The target is 8-oxo-dGTP diphosphatase from an Acidobacteriota bacterium. The site spans strands, loops and helices, mixing exposed nonpolar side chains with charged ones.

Target sequence: MTQAEIVVALIVNVEGRFLFQKRHALNPVMPNLWELPGGKKESDETSLEGVKREVLEELGISGLDWEPILPSLEPQQGEGRFLGLYRTRFEGTFITSLSWGWFTAAEALRLQLPDLTRELISDLLPGT

Starting design, a 63-residue minibinder: FLDDPANRAEFARLLKLFFGMTLEEALADPEEFKRYYIALKAYMRINGDDGSAQAEYDYYANR

Computed backbone of the complex, before any changes:
């Protein structure tokens, strides 16, 4: 049953750096922490369609080639909440109302990250 | 993570449930194992009693 309900984007530039956004200081949930772009997929979307839409909404970019980082679950018997993680390469300009930066994995691990995000970055990339 | 027998047992159960594999089968391909490991560990954190992971998930779900 469980599909990716939340989709998160790893956007990588030619230098191998990842795009992170900083939550507004006035955000009632985890303010000032850094995060990856993403959001909830809609019930009428695939996870891939969801990540494309969220990135278009958040950053104003589209036409990118995305690849899943994590294996897809078969929608059959599972329950619970699942995370989809997608990677794309992007170089160029984008539009956001948030503070943002390009970070290597090592640099990102020094940011104030939510625990799950920190764990994902640590697990995906070398350098325990 | 997998050092904890409870985590290992649940991981193995989920691996079979979602992907039809035993832990031994998954470990045979270390590169692919890493992908399953990340996916299922995240699932276990989001769906377990880890309030921090649940709050992070809910933030994305409500934005």
């Amino acid at each position: 049953m469980t599909q990716a309900e939340i989709v998160v984007a790893l956007i990588v530039n030619v230098e191998g750096r990842f795009l992170f956004q900083k939550r507004h200081a006035l955000n009632p949930v985890m303010p000032n922490l850094w995060e990856l772009p993403g959001g909830k997929k809609e019930s009428d979307e695939t996870s891939l369609e969801g990540v494309k839409r969220e990135v278009l909404e958040e950053l104003g970019i589209s036409g990118l080639d995305w690849e899943p980082i994590l294996p897809s679950l078969e929608p059959q018997q599972g329950e619970g909440r699942f995370l989809g993680l997608y990677r794309t390469r992007f170089e160029g300009t984008f539009i956001t109302s948030l503070s943002w930066g390009w970070f290597t994995a090592a640099e990102a691990l020094r940011l104030q990250l939510p625990d799950l995000t920190r764990e994902l970055i640590s697990d995906l990339l070398p350098g325990t | 993570f997998l050092d904890d027998p409870a985590n290992r047992a649940e991981f193995a159960r989920l691996l079979k449930l979602f992907f039809g594999m035993t832990l031994e089968e998954a470990l045979a391909d270390p590169e692919e194992f890493k992908r399953y490991y990340i996916a299922l560990k995240a699932y276990m954190r989001i769906n377990g009693d880890d309030g921090s992971a649940q709050a992070e998930y809910d933030y994305y779900a409500n934005r």

Every structure and effect on binding here is a computed estimate, plausible but unmeasured. Each variant is made from, and compared with, the best design so far. Residues belong to the binder unless marked as the target's.

Which direction does affinity move with K41→R and A42→I?

Prediction: It stays about level, so neither change is kept. In helix 3, the larger I42 packs against target L83 and L120, but R41 loses lysine's salt bridges to target E119 and D123. The gain and loss may cancel.

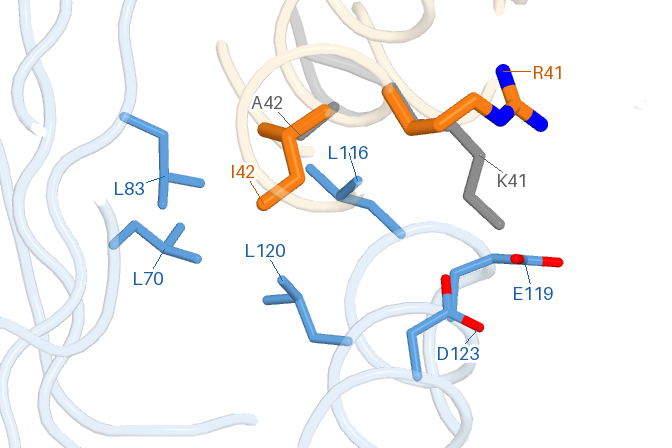
K41→R and A42→I near target L83, E119, L120 and D123, with old side chains gray, new ones orange and target residues blue. These views use one predicted model apiece and draw its polar contacts as dashes; only those that persist from model to model count as bonds in the text.

Could F1→M and I46→L cost the binder some of its grip?

Prediction: No, the grip tightens, and this becomes the best design so far. Position 1 makes no lasting target contact either way, and L46 in helix 3 rests against target R81 and L116, as isoleucine does. The contacts don't explain the gain.

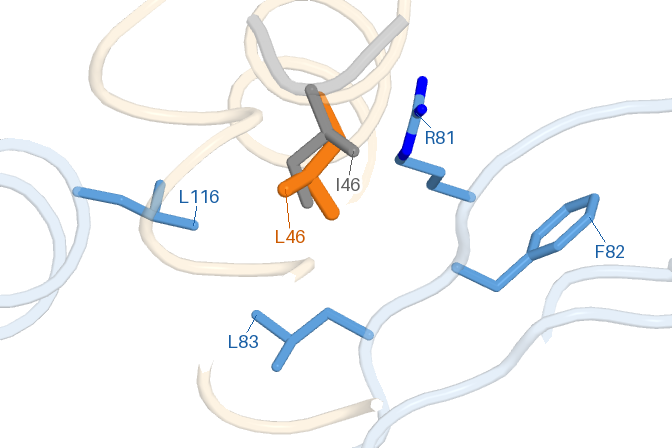
I46→L beside target R81 and L116.

Do L17→Q and Y43→N leave binding unchanged?

Prediction: No, binding goes down, and both are dropped. Position 17 in helix 1 only grazes target Q77 either way. In helix 3, Y43 lies against target L73 and F82, while N43 reaches only L73, so lost aromatic packing is a plausible cause.

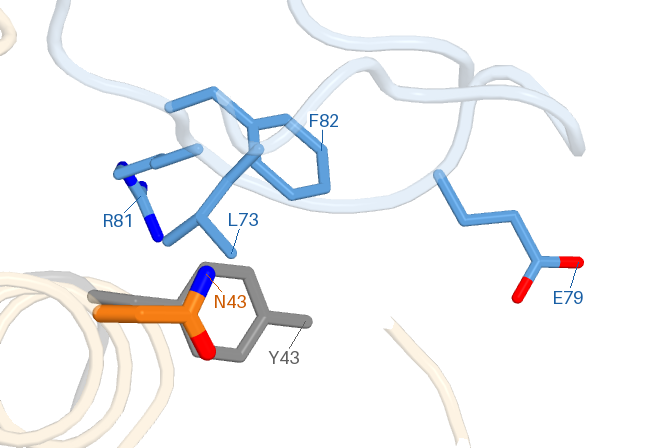
Y43→N beside target L73 and F82.

What do I38→R and Y57→R do to affinity?

Prediction: They lower it sharply and are discarded. I38 in helix 3 sits against target L70 and D123, and Y57 in helix 4 against target A4, I6 and R81. The variant cannot be placed reliably, so its contacts are unknown. Either arginine might disrupt a partly nonpolar patch.

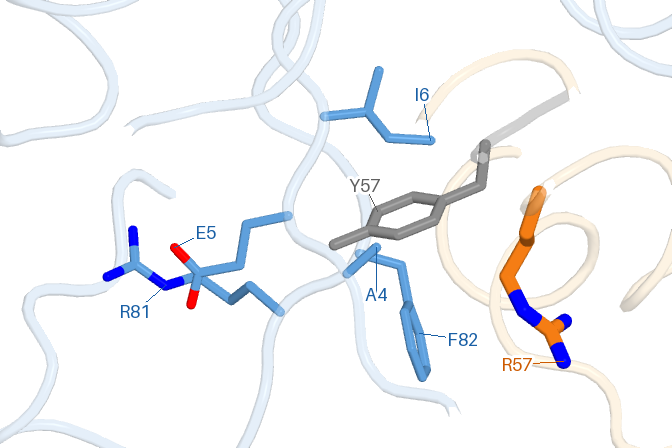
Y57→R with target A4, I6 and R81.

Which way does affinity go with Y57→F and R63→V?

Prediction: It stays put, and the pair is set aside. F57 keeps the ring's packing but lacks tyrosine's hydrogen bond to the backbone of target A4. At the binder's tail, V63 gives up arginine's salt bridges to target E35 and E58.

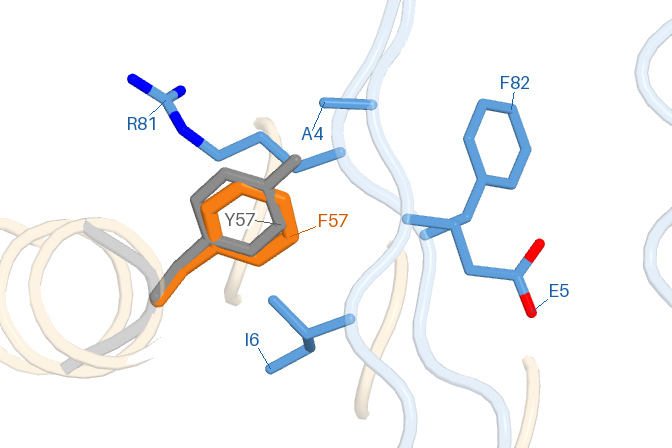
Y57→F beside target A4, E5, I6 and R81.

Could R35→E and E56→S weaken the binder's hold?

Prediction: Yes, the hold loosens, so neither stays. E56 in helix 4 hydrogen-bonds to target T117 and to the backbone of target L116 and T117, near a helix start, where a negative charge is generally welcome. Serine seems too short to do this. In helix 3, E35 also loses arginine's hydrogen bond to the backbone of target I69, so the blame may be shared.

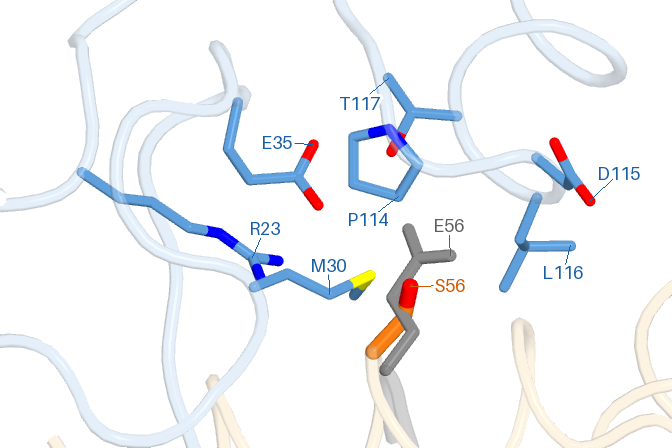
E56→S near target P114, L116 and T117.

Is binding unchanged by F33→H and L46→I?

Prediction: Yes, essentially, so F33 and L46 remain. Position 33 in helix 3 has no stable target contact, and either residue at 46 meets target R81 and L116. This cautions against crediting leucine alone for the earlier gain.

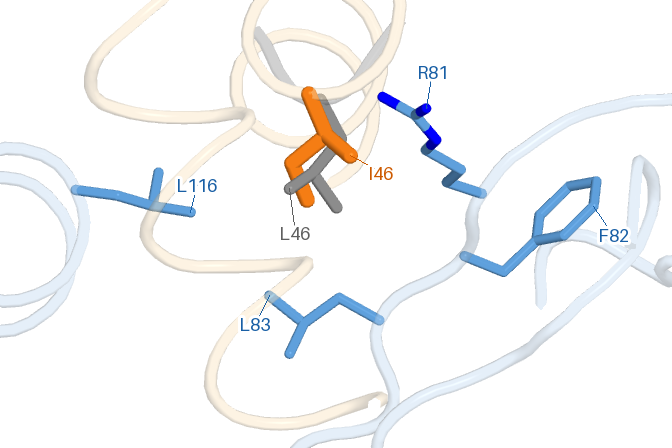
L46→I beside target R81 and L116.

What does Y57→E do to affinity?

Prediction: It lowers it, and is rejected. Glutamate forms salt bridges with target K40 and R81, but loses the ring's packing against target A4, I6 and R81, along with its hydrogen bond. Charge pairing apparently cannot make up for these.

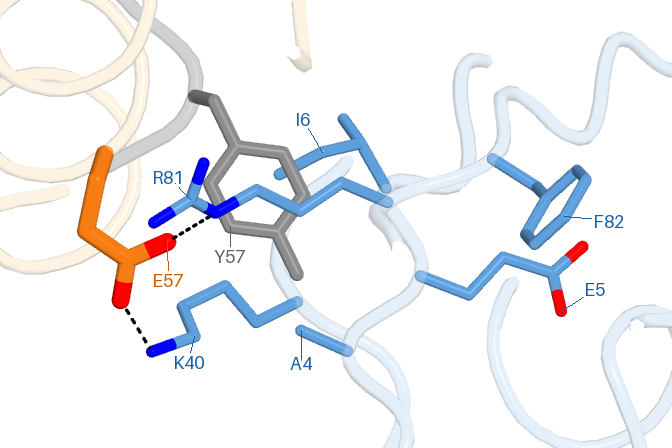
Y57→E among target I6, K40 and R81.

Which direction does affinity take with Y59→F and A61→V?

Prediction: It hardly moves, and neither is adopted. In helix 4, F59 still meets target R23 and E35, but without a hydroxyl it loses hydrogen bonds to target N27 and E35. V61 gains packing against target K40, perhaps compensating.

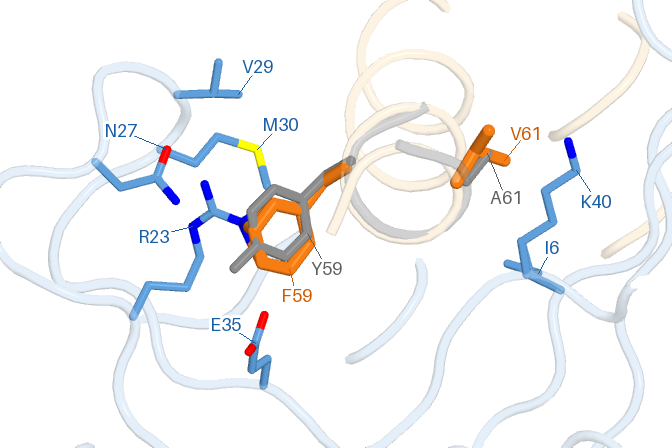
Y59→F and A61→V near target R23, N27, E35 and K40.

Could K41→H and Y60→T cost the binder some grip?

Prediction: No, the grip stays much as before, and the pair is not kept. H41 trades salt bridges to target E119 and D123 for a hydrogen bond to the latter. In helix 4, T60 loses tyrosine's packing against target I6, V8, G38 and G39, and its hydrogen bond to the backbone of target L36. New contacts elsewhere, including K34 with target L124, may offset these losses.

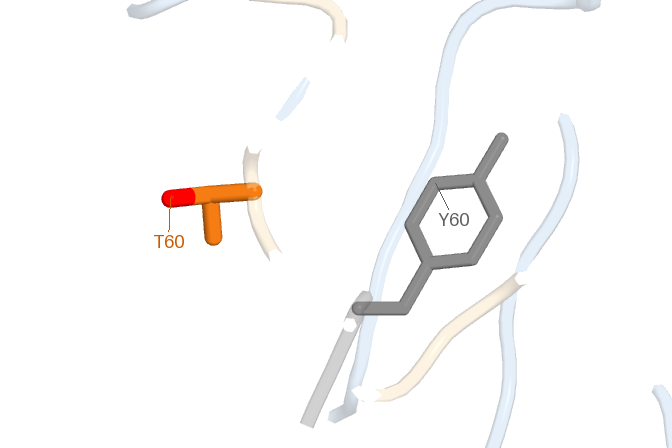
Y60→T, with the old binder overlaid on the new pose and no target residue near enough to draw.

Do L40→V and R45→K leave binding unchanged?

Prediction: Yes, about unchanged, so the best design so far stands. In helix 3, V40 loses only a glancing touch with target L73. K45 gives up contacts with target D115 and L116 but preserves the salt bridge to target E119, which may be enough.

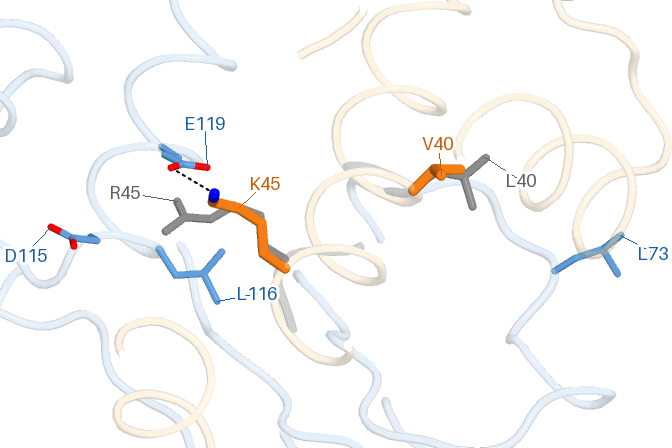
L40→V and R45→K near target L73, D115, L116 and E119.

What does Y57→K do to the binder's affinity?

Prediction: It lowers it, so lysine is dropped. The contacts with target A4 and I6 disappear, and a positive charge lands close to target R81. Since glutamate also fares worse here, losing the ring probably matters beyond any repulsion.

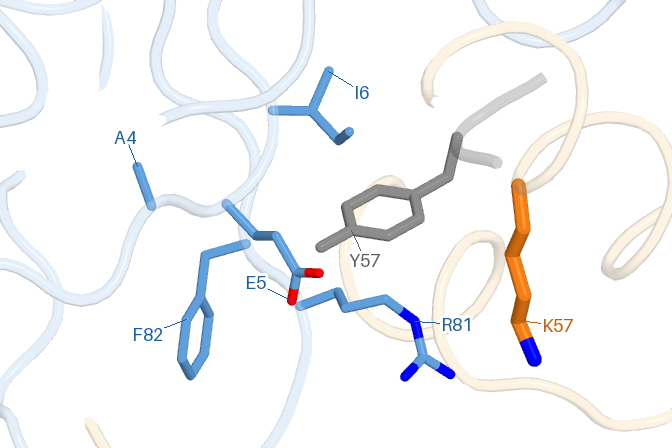
Y57→K near target A4, I6 and R81.

Which way does affinity move with Y57→F alone?

Prediction: Upward, making this the best design so far. Phenylalanine lies against target A4, E5, I6 and R81, suggesting that the ring matters and the hydroxyl is dispensable. The same change paired with R63→V brings no gain, which hints that R63's salt bridges are worth keeping.

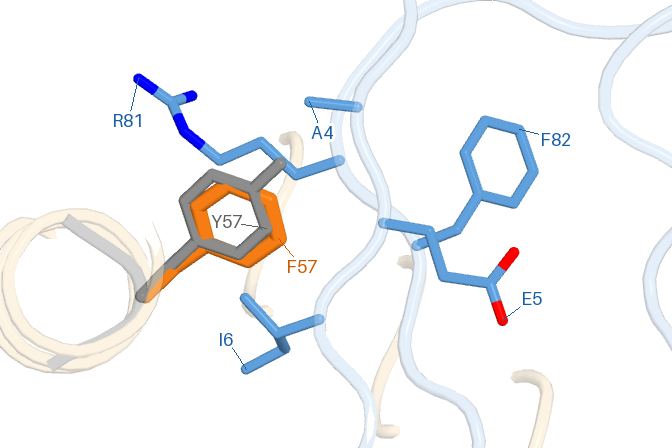
Y57→F among target A4, E5, I6 and R81.

Could L46→Q and F57→S loosen the binder's grip?

Prediction: Yes, greatly, and both are discarded. Q46 still rests against target R81 and L116, whereas little S57 only brushes target I6 and R81. The missing ring is the likelier cause, though the pair doesn't isolate it.

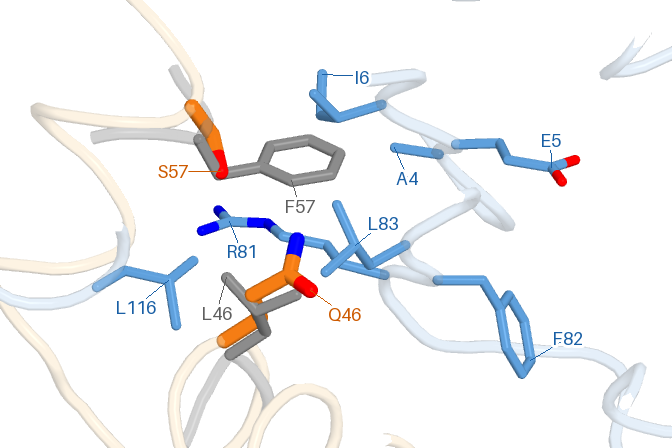
L46→Q and F57→S near target I6, R81 and L116.

Do Q54→P and F57→W leave binding as it is?

Prediction: No, binding falls, so neither is kept. Tryptophan meets the same target residues as phenylalanine, while P54 loses glutamine's contact with target R81. Proline may distort helix 4, or the larger ring may fit less well.

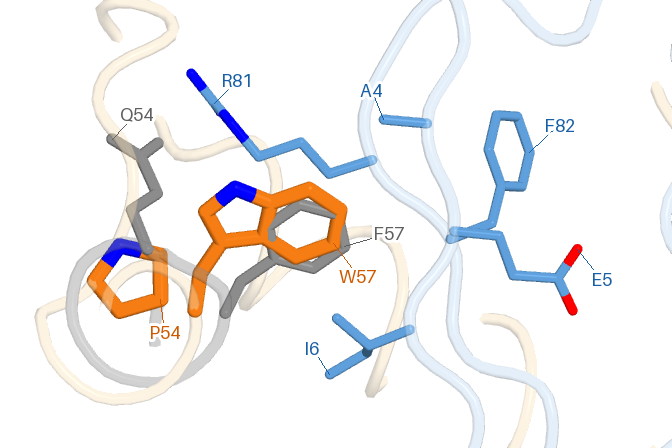
Q54→P and F57→W near target A4, I6 and R81.

What do A26→Y and A39→Q do to affinity?

Prediction: They raise it, and both carry forward. Position 26 in helix 2 has no lasting target contact before or after. In helix 3, Q39 retains alanine's packing against target L70 and P71, reaches target L73, and hydrogen-bonds to the backbone of target P71 and L83. Its amide finds polar partners within a nonpolar patch, a plausible source of the gain, though it is not tested alone.

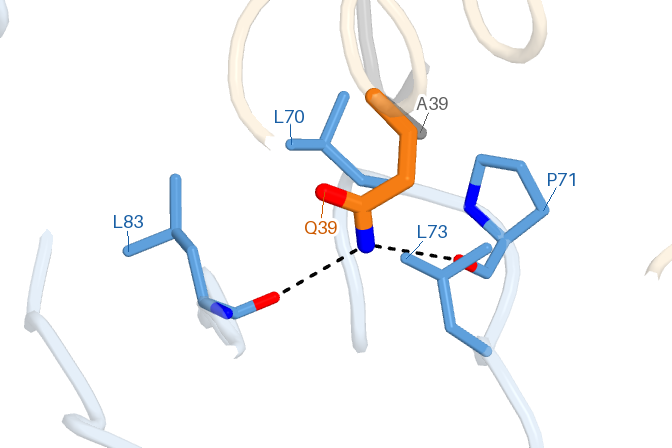
A39→Q among target L70, P71, L73 and L83.

Which direction does affinity move with F18→L and F57→S?

Prediction: Steeply downward, so both phenylalanines stay. In helix 1, L18 keeps target L73 but exchanges target F82 for Q77. S57 hydrogen-bonds to target R81 yet loses the packing against target A4, E5 and I6. Both variants carrying S57 fare very poorly, again pointing to the ring.

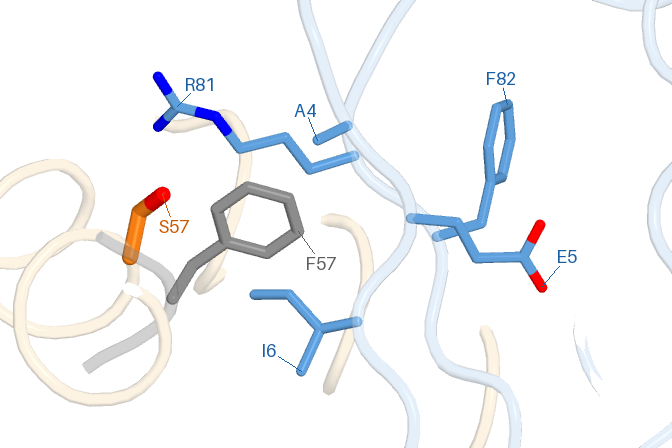
F57→S near target A4, E5, I6 and R81.

Could Y36→K and S52→E cost the binder some of its hold?

Prediction: No, the hold tightens, and both are kept. K36 in helix 3 meets target P71, just as tyrosine does. In helix 4, S52 only grazes target D115, and E52 brings a like charge close to it, normally a drawback. These contacts leave the gain unexplained.

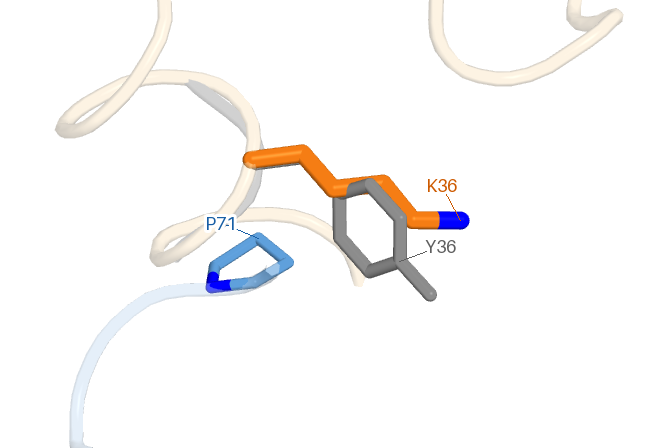
Y36→K beside target P71.

That variant is the best overall, predicted to bind far better than the start. It carries F1→M, A26→Y, Y36→K, A39→Q, I46→L, S52→E and Y57→F.

Final sequence: MLDDPANRAEFARLLKLFFGMTLEEYLADPEEFKRKYIQLKAYMRLNGDDGEAQAEFDYYANR

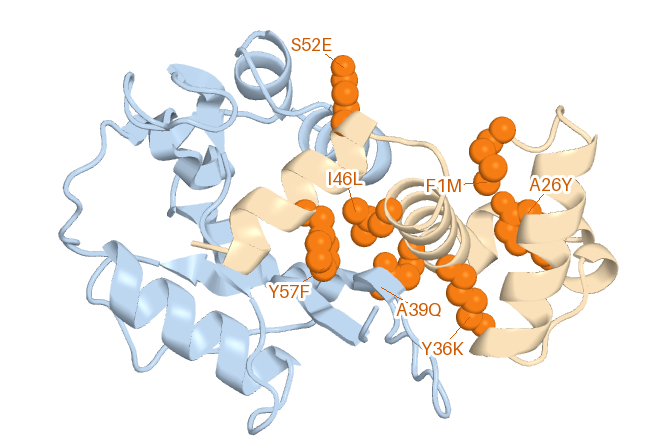
The whole final complex, with the target pale blue, the binder pale orange and side chains that differ from the start as orange spheres.

For this target, the predictions favor an interface carried by binder helices 3 and 4. The clearest preference is an aromatic ring at 57, against target A4, I6 and R81, with phenylalanine the best of those tried. Around target L70, P71, L73 and F82, the favored designs keep nonpolar or aromatic side chains at 18, 19, 38 and 43, and add a glutamine at 39 that reaches the target's backbone. They also keep leucine at 46, glutamate at 56 by target L116 and T117, arginine at 35, and positive charges at 41, 45 and 63 facing acidic target residues. Most of this evidence comes from paired changes, so individual contributions remain uncertain.

The predictions argue against charged or small side chains at 57 and, more tentatively, against arginine at 38, proline at 54, or shortening 43 or 56. They also show that contacts alone can mislead: Y60 looks well anchored, yet a variant without it holds its predicted affinity, while new salt bridges at 57 accompany a predicted loss.